Minibinder against a DUF362 domain-containing protein: mutant notes

The target is a DUF362 domain-containing protein from a Thermoprotei archaeon, and the site poses a mixed chemical problem. Greasy side chains (Leu68, Leu71, Phe93, Leu95, Ile127) lie among acids (Glu66, Glu69, Glu96, Glu99). Strands and loops also expose backbone groups that need hydrogen-bonding partners. A binder therefore has to cover oil without stranding polar groups. The starting design is a 74-residue minibinder that sets two helices and a small sheet against this surface. Structures and outcomes alike were computed with a prediction model, not measured in an assay, and whether any design really binds is unknown.

Target sequence: MSAVPVYICRRGRAESLAKRLSKTLSCELTVKKPLEFIREVLKGKPEYRLVLVKNVSTFLNSDYGEPLEALTWLKRAIRKLRESTIILEVGEFRLELPELTQVTVEGLPIGFRDWKGTRDLKEYYNIKPADCIRVIVT

Starting binder, the first reference: GKLTIKIEAPADDDSILFVILLISLIINLARKKKKLKSATITATFSGDTVTITITVEYEFDKWDNKWYKRVIKP

This is the structural model for those sequences.
């Protein structure tokens, strides 16, 4: 059982971070499509030290069938490659929460109280999202 | 079926906004197949971090490995 730190970047920002990390960590950058990444990791646990997985949202939104199953397998691959630095490039964002969504928030910073139902978060908070975030996937 | 995703992220405005947008992406992926029963988001802010748990419940379709065999291991 492990917690895996992962970088997630908006489209257009992932390559910049990848190049910067390649220099900072003194390691070669490996670039993969999501299916290549999943197949290779699940098959043999490759020795990538720094990998950029491009176009993740397009892969998840594909006509292959089940987006939630695709996400599950991506998560499994990420967890299996836990000693590597992984950057995920995701696509265009939109905030749209279905009526069945229940939200529970504790200790919310001021400015996020209208989180549910917001169509354009920039208008509500007068901020823009980060280009990349580093998250822990568990 | 049920999918749970847990994320820890920095509790600054830029990062929180990014995470909210990621949550919306995940939920809309689940909704796309019209199998969504419920979506629950729990966010706990503590110090410099926010812990977010996303639970998506959808109508049961047994994963029969057909997608896996066709797409992951063709």
């Amino acid at each position: 059982m492990s917690a895996v730190p992962v970088y997630i970047c908006r489209r257009g920002r992932a390559e910049s971070l990848a190049k910067r990390l390649s220099k900072t960590l003194s390691c070669e950058l490996t670039v993969k499509k999501p299916l290549e990444f999943i197949r290779e990791v699940l098959k043999g646990k490759p020795e990538y030290r720094l990998v950029l997985v491009k176009n993740v949202s397009t892969f998840l939104n594909s006509d292959y069938g089940e987006p939630l199953e695709a996400l599950t397998w991506l998560k499994r691959a990420i967890r299996k490659l836990r000693e590597s630095t992984i950057i995920l490039e995701v696509g265009e964002f939109r905030l749209e929460l279905p009526e069945l969504t229940q939200v529970t928030v504790e200790g919310l910073p001021i400015g996020f109280r209208d989180w549910k139902g917001t169509r354009d978060l920039k208008e509500y908070y007068n901020i823009k999202p980060a280009d990349c975030i580093r998250v822990i996937v568990t | 079926g049920k999918l749970t995703i847990k994320i820890e992220a920095p509790a600054d405005d830029d990062s929180i906004l990014f995470v909210i947008l990621l949550i919306s992406l995940i939920i809309n992926l689940a909704r796309k197949k019209k199998k969504l029963k419920s979506a629950t988001i729990t966010a706990t802010f503590s110090g410099d971090t926010v812990t977010i748990t996303i639970t998506v419940e959808y109508e049961f379709d047994k994963w029969d490995n057909k997608w896996y065999k066709r797409v992951i291991k063709p």

1. This mutant combined Ala9 to Gly, Leu22 to Val and Tyr68 to Phe. In the reference, Ala9 on the first strand lay near the target's Arg134 and Val135, Leu22 on the long first helix sat against Ile8, Val90 and Phe93, and Tyr68 on the second helix stacked against Trp73. With the three mutations introduced, binding was predicted to weaken greatly, and the reference stayed. The model could not place this binder reliably, so there were no new contacts to read. Shaving bulk from Leu22 may have hurt, but the trio cannot be separated.

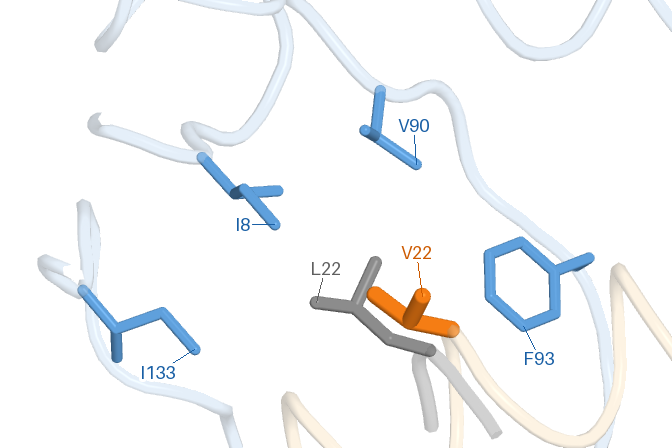
Leu22 to Val, old side chain gray and new one orange, with the target's Ile8, Val90, Phe93 and Ile133 in blue. The close-ups each come from a single predicted structure, whose polar contacts are dashed; some don't hold up in repeat predictions, and the text doesn't count them.

2. The mutations were Leu21 to Ser, Lys33 to His and Lys62 to Glu. Leu21, on the first helix, packed on the target's Phe93, Leu95 and Pro129; Lys33, near that helix's end, lay on Pro67; Lys62, in a loop, had no lasting contact. For this variant, predicted binding probably persisted unchanged, and the reference was kept. Ser21 still met Phe93 and Leu95, while His33 hydrogen-bonded to the backbone of Gly65. Glu62 touched nothing steadily. The similar contacts fit the level result.

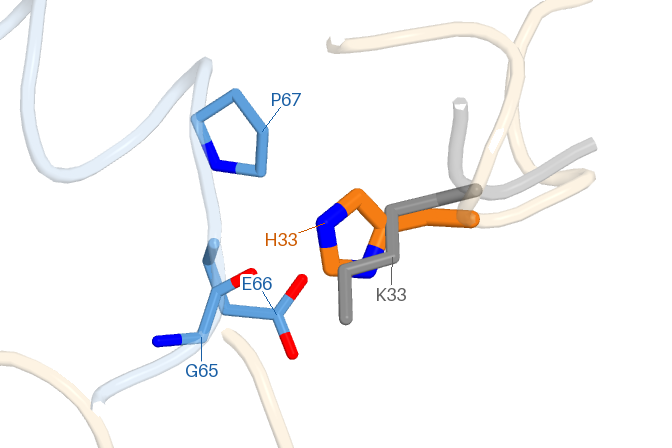
Lys33 to His beside the target's Gly65, Glu66 and Pro67.

3. Glu8 to Phe, Ala43 to Arg and Arg70 to Pro came together. Glu8 paired with the target's Ile136 backbone to backbone, Ala43 on the second strand paired likewise with Thr104 and Glu106, and Arg70 on the second helix hydrogen-bonded to the backbone of Tyr64. Flagging this mutant: probably much looser than the reference, which stood. No dependable pose emerged. One plausible factor is that proline cannot supply the side-chain hydrogen bond Arg70 had made.

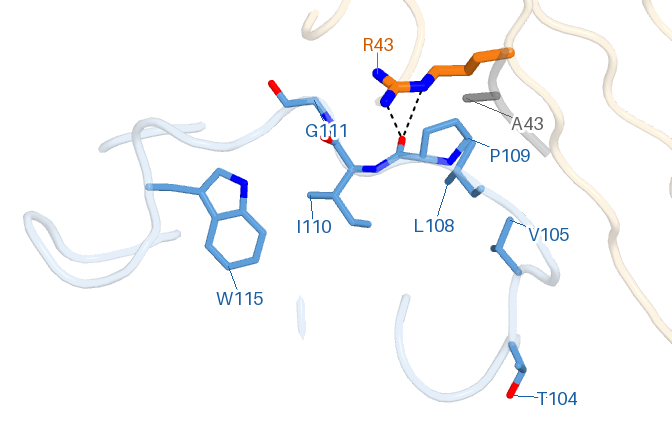
Ala43 to Arg, with target residues including Thr104, Val105, Leu108 and Pro109.

4. Here Ser15 to Tyr, Ala30 to Leu and Lys32 to Leu were examined, all on the first helix. Ser15 only grazed the target's Ala130 and Ile133, Ala30 rested on Leu68, and Lys32 hydrogen-bonded to Asn61. Predicted binding was strongly diminished, so the reference did not change. The pose was again unreliable. All three new side chains are bulkier or greasier than the spots had held, which may be the trouble, though no single one can be blamed.

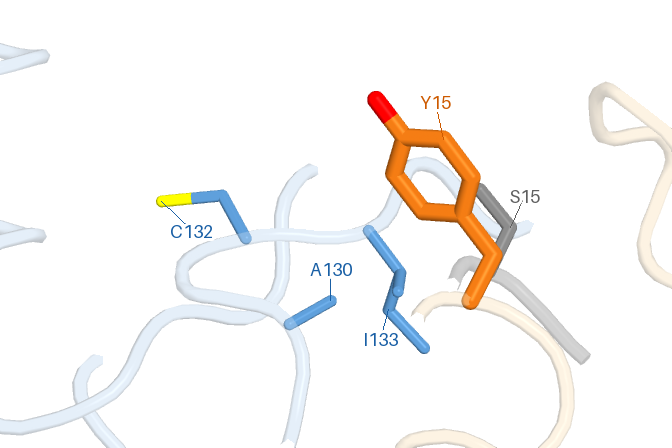
Ser15 to Tyr near the target's Ala130, Cys132 and Ile133.

5. Two mutations on the first strand were paired, Glu8 to Ile and Pro10 to Gln. Glu8 made its backbone pairing with the target's Ile136 and packed on it; Pro10 scarcely met Arg134. As for the outcome, the binder was predicted to end up binding about as well as before, and the reference remained. Ile8 kept both the pairing and the packing, and Gln10 made no steady contact. The pairing belongs to the backbone, which probably explains why the side chain could change.

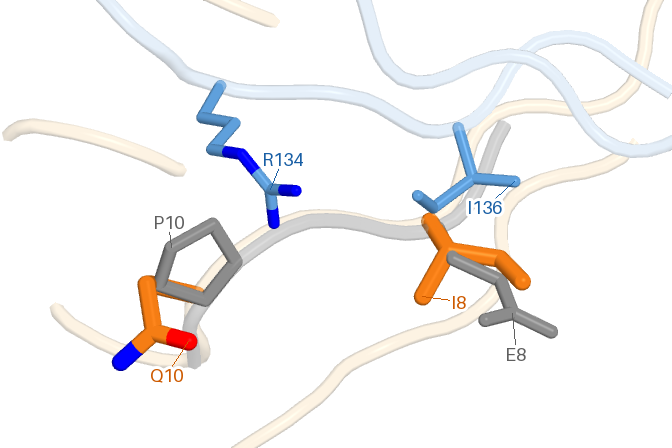
Glu8 to Ile and Pro10 to Gln, with the target's Arg134 and Ile136.

6. Leu29 to Lys was combined with Ser38 to Ile. Leu29, on the first helix, packed against the target's Leu60, Asn61 and Pro67, while Ser38, at the start of the second strand, had no steady contact. Predicted affinity went down, and the reference was retained. The new side chains could not be placed with confidence. A charged lysine probably suits the greasy patch of Leu60 and Pro67 poorly.

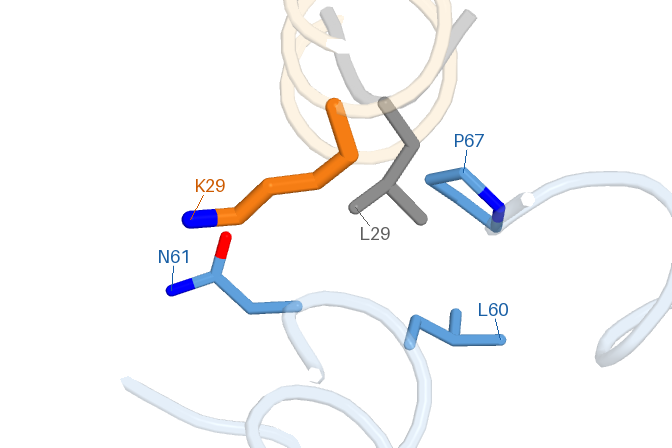
Leu29 to Lys, with the target's Leu60, Asn61 and Pro67.

7. Asp13 to Pro, Asp14 to Ser and Leu21 to Ser were introduced together. At the start of the first helix, Asp13 packed on the target's Ile127, and Asp14 paired through its backbone with Ala130. Leu21 covered Phe93, Leu95 and Pro129. Binding was predicted to improve, and all three mutations passed into the reference. Pro13 touched Phe112 as well as Ile127, Ser14 kept its pairing and added a side-chain hydrogen bond to the backbone of Lys128, and Ser21 held only Phe93. The new bond from Ser14 is a likely contributor, but the three were not isolated.

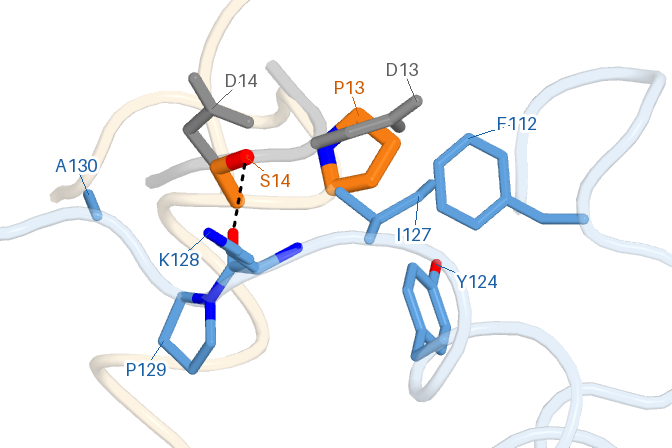
Asp13 to Pro and Asp14 to Ser, near the target's Phe112, Ile127, Lys128 and Ala130.

8. Leu25 to Phe, midway along the first helix, came with Trp63 to Lys in a loop. Leu25 packed on the target's Ser57, and Trp63 on Leu68 and Glu69. For this variant, binding probably improved in the prediction, and both mutations joined the reference. Phe25 now reached Leu60, Asn61 and Phe93 as well as Ser57, whereas Lys63 had no steady contact. The larger aromatic ring may account for the gain, though Lys63 came with it.

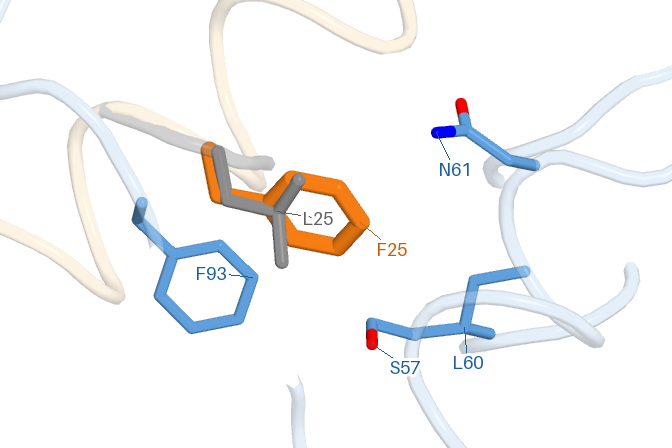
Leu25 to Phe among the target's Ser57, Leu60, Asn61 and Phe93.

9. The mutations were Lys6 to Asn, Ser24 to Ile and Tyr58 to Trp. Lys6, on the first strand, paired by backbone with the target's Thr138. Ser24, on the first helix, hydrogen-bonded to the backbone of Arg94 and Glu96 and lay on Leu95. Tyr58, on the third strand, covered Leu68. Flagging this one: probably looser than the reference, which stood. Asn6 kept its pairing and Trp58 its contact with Leu68, but Ile24 touched only Glu96. Isoleucine cannot make serine's side-chain hydrogen bonds, a likely part of the loss.

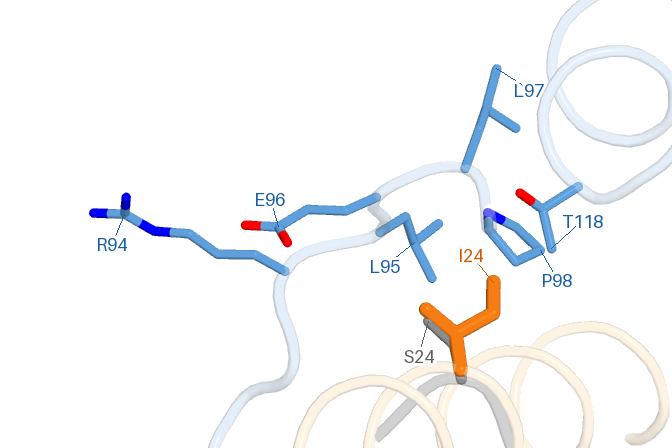
Ser24 to Ile, with target residues including Arg94, Leu95, Glu96 and Leu97.

10. Here Ile26 to Pro, in the middle of the first helix, was examined with Tyr58 to Phe. Ile26 packed on the target's Leu71, and Tyr58 on Leu68. Predicted binding was diminished, and the reference was unchanged. Pro26 still met Leu71 and added Leu60, and Phe58 added Glu69, so the local contacts do not explain the result. Proline's poor fit within a helix is one possible reason.

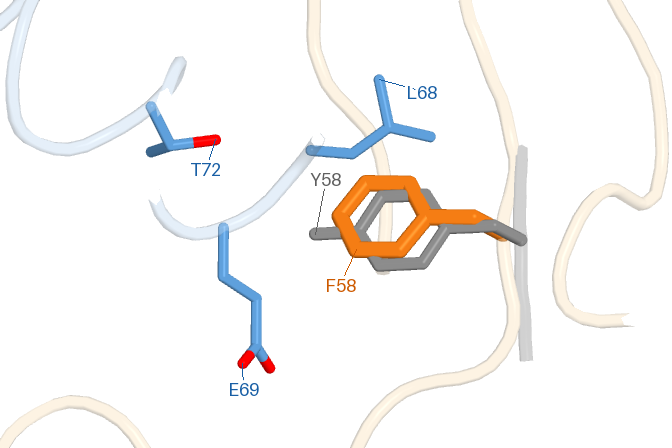
Tyr58 to Phe over the target's Leu68, Glu69 and Thr72.

11. Ser15 to Lys was joined by Leu36 to Pro, in the loop after the first helix. Ser15 brushed the target's Ala130 and Ile133; Leu36 packed on Pro98 and Leu100. As for the outcome, the binder was predicted to end up binding worse, leaving the reference in place. Lys15 lay against Ile133, and Pro36 lost both its partners. That lost greasy contact probably mattered.

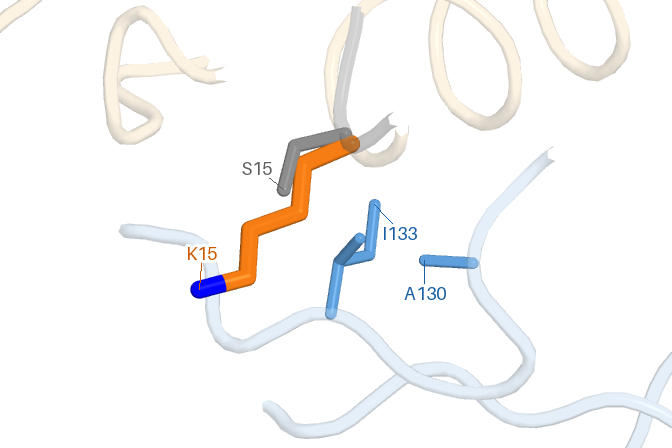
Ser15 to Lys beside the target's Ala130 and Ile133.

12. Ala11 to Phe, in the loop before the first helix, was tried with Ile26 to Tyr. Ala11 scarcely met the target's Phe112, and Ile26 packed on Leu71. Predicted affinity went down sharply, and the reference was kept. Yet Phe11 packed on Pro109 and Phe112, while Tyr26 hydrogen-bonded to Ser57 and touched Leu60 and Leu71. The contacts at these two positions grew, so they do not explain the drop.

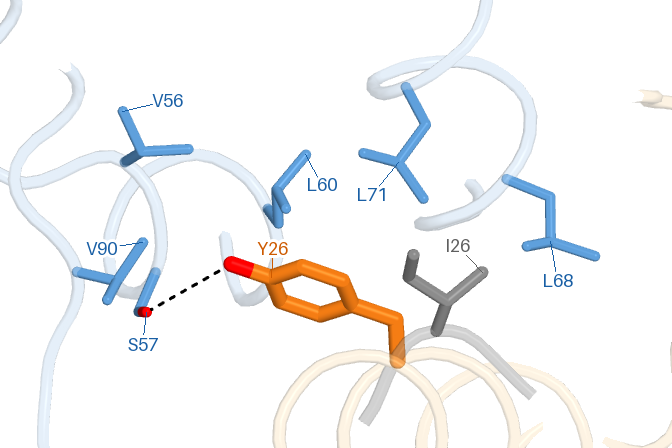
Ile26 to Tyr, with target residues including Ser57, Leu60, Leu68 and Leu71.

13. This mutant carried Ala30 to Leu, Leu36 to Phe and Tyr68 to Leu. Ala30 rested on the target's Leu68, Leu36 on Pro98 and Leu100, and Tyr68 on Trp73. With these introduced, binding was predicted to weaken greatly, and the reference held. Leu30 lost its contact, Phe36 kept only Pro98, and Leu68 of the binder spread over Glu69, Ala70 and Trp73. The bulk of leucine at position 30 may not have fitted.

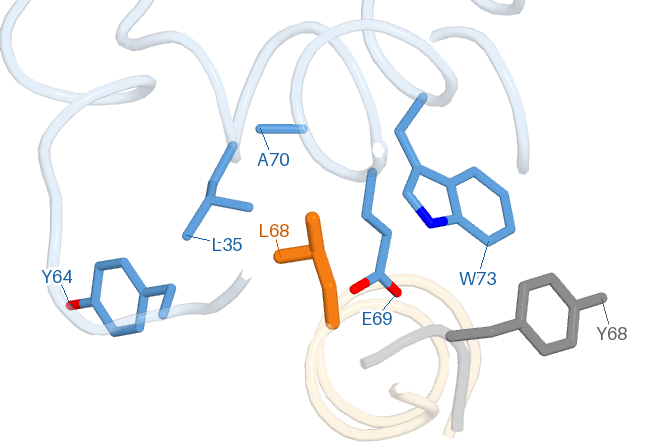
Tyr68 to Leu, the old binder laid onto the new pose, near the target's Leu35, Tyr64, Glu69, Ala70 and Trp73.

14. Leu17 to Asn, Phe18 to Leu and Ala39 to Tyr were combined. On the first helix, Leu17 packed on the target's Leu121, Lys122 and Pro129, and Phe18 on Ile8, Arg10 and Ile133. Ala39, on the second strand, paired by backbone with Gln102 and touched Thr101. For this variant, binding probably improved in the prediction, and all three mutations entered the reference. Asn17 hydrogen-bonded to the backbone of Tyr124 and Ile127, Leu18 kept Arg10 and Ile133, and Tyr39 lost the pairing, only skimming Glu99 and Leu100. Asparagine's polar side chain is the likelier help, though nothing isolates it.

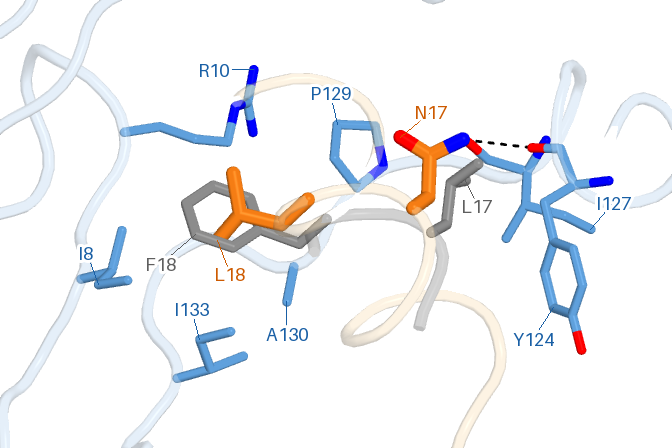
Leu17 to Asn and Phe18 to Leu, with target residues including Arg10, Tyr124, Ile127 and Ile133.

15. The mutations were Ile7 to Tyr, Asn28 to Trp and Ile72 to Trp. Ile7, on the first strand, packed on the target's Val135; Asn28, on the first helix, grazed Glu96 and Leu97; Ile72, on the second helix, sat on Ile38 and Trp73. Flagging this mutant: probably far looser than the reference, which stayed. Tyr7 kept Val135, Trp28 met Asn61, and Trp72 shifted to Leu42 and Lys43. The backbone pairings of Lys6 and Glu8 also vanished. Three larger aromatic side chains may simply have been too bulky.

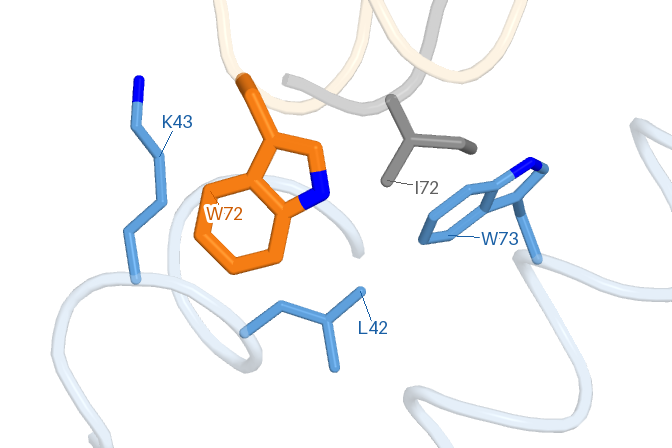
Ile72 to Trp, the old binder laid onto the new pose, with the target's Leu42, Lys43 and Trp73.

16. Here Asn28 to Arg, Tyr39 to Asp and Tyr58 to Gln were examined. Asn28 and Tyr39 made only glancing contacts, with the target's Glu96 and Leu97 and with Glu99 and Leu100 respectively. Tyr58 packed on Leu68 and Glu69 and hydrogen-bonded to Glu69 and Thr72. Predicted binding was diminished, so the reference stood. Arg28 gained a hydrogen bond to the backbone of Glu96, and Asp39 regained the pairing with Gln102, but Gln58 kept only Leu68. Losing tyrosine's hydrogen bonds and ring probably outweighed those gains.

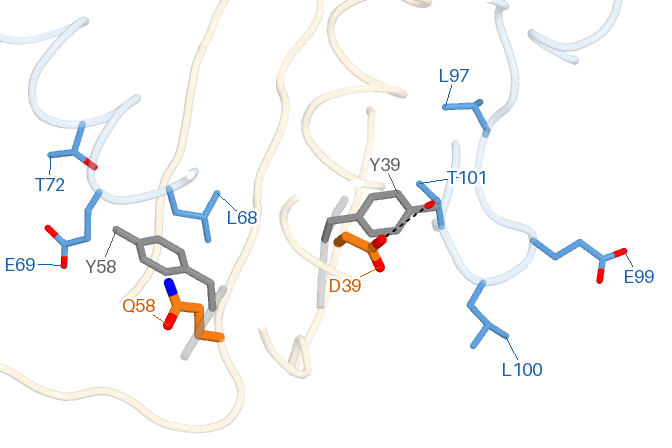
Tyr39 to Asp and Tyr58 to Gln, with target residues including Leu68, Glu69, Thr72 and Thr101.

17. Tyr39 to Pro, Tyr58 to Val and Tyr68 to Lys came together. Tyr39 skimmed the target's Glu99 and Leu100, Tyr58 held Leu68, Glu69 and Thr72, and Tyr68 lay on Trp73. As for the outcome, the binder was predicted to end up binding much worse, and the reference was kept. Pro39 paired with Gln102, Lys68 still met Trp73, and Val58 touched only Leu68. Valine cannot replace tyrosine's hydrogen bonds, a probable part of the loss.

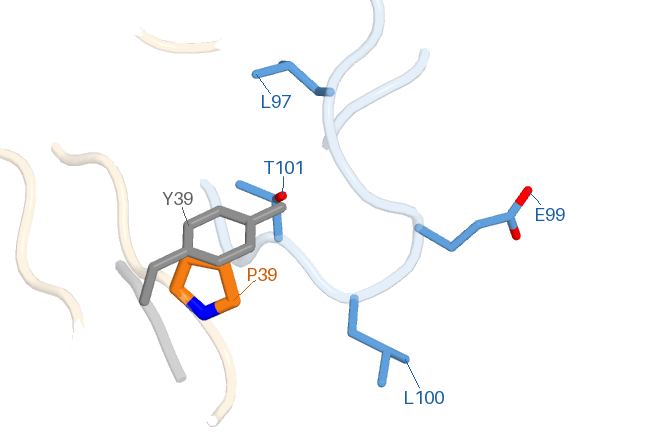
Tyr39 to Pro near the target's Leu97, Glu99, Leu100 and Thr101.

18. Thr42 to Ile, on the second strand, was joined by Trp67 to Glu and Tyr68 to Leu on the second helix. Thr42 scarcely met the target's Val103 and Thr104. Trp67 hydrogen-bonded to the backbone of Tyr64 and covered Glu66, Glu69, Ala70 and Trp73, the last shared with Tyr68. Predicted affinity went down, and the reference did not change. Ile42 still made only slight contact, Glu67 kept just Tyr64, and Leu68 of the binder spread to Phe59, Tyr64, Glu69 and Ala70. Replacing a broad aromatic with an acid near Glu66 and Glu69 was probably unfavorable.

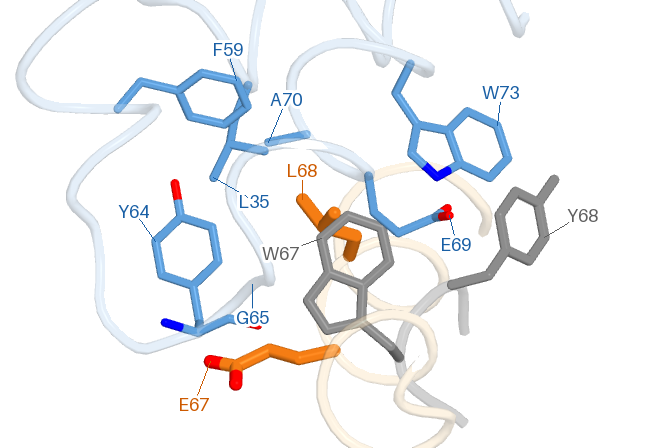
Trp67 to Glu and Tyr68 to Leu, with target residues including Tyr64, Glu69, Ala70 and Trp73.

The best design overall was the reference set by mutant 14, predicted to bind far better than the start. It carries Asp13 to Pro, Asp14 to Ser, Leu17 to Asn, Phe18 to Leu, Leu21 to Ser, Leu25 to Phe, Ala39 to Tyr and Trp63 to Lys.

Final binder sequence: GKLTIKIEAPADPSSINLVISLISFIINLARKKKKLKSYTITATFSGDTVTITITVEYEFDKKDNKWYKRVIKP

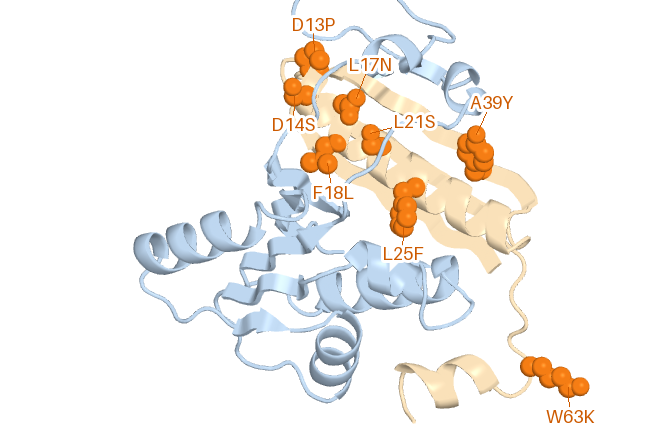
The whole final complex, target pale blue and binder pale orange, with side chains that differ from the start as orange spheres.

What this target wants from a binder, as far as the predictions favor anything, is a greasy first helix with polar groups at chosen points. Phe25 suits the pocket of Ser57, Leu60 and Phe93, and Leu29 suits Leu60 and Pro67, where lysine fared poorly. Near the start of that helix, Ser14 and Asn17 can hydrogen-bond to exposed backbone at Lys128, Tyr124 and Ile127. Small residues look safer at 15 and 30, since larger ones appeared only in losing mutants.

On the second helix, Trp67 offers a broad aromatic surface and a hydrogen bond, and an acid there is best avoided. Ile72 seems to need its moderate size. Tyr58, on the third strand, is worth keeping: Trp, Phe, Gln and Val all came out behind, though always in company. Tyr68 shows the same pattern, but its contacts do not say why. On the first strand, backbone pairing with Ile136 and Thr138 matters more than the side chain at position 8, where isoleucine was tolerated; phenylalanine came only in a losing trio. Proline was accepted at position 13 but accompanied losses at 26, 36, 39 and 70. Since most mutations were tested in groups, these are leanings, not rules.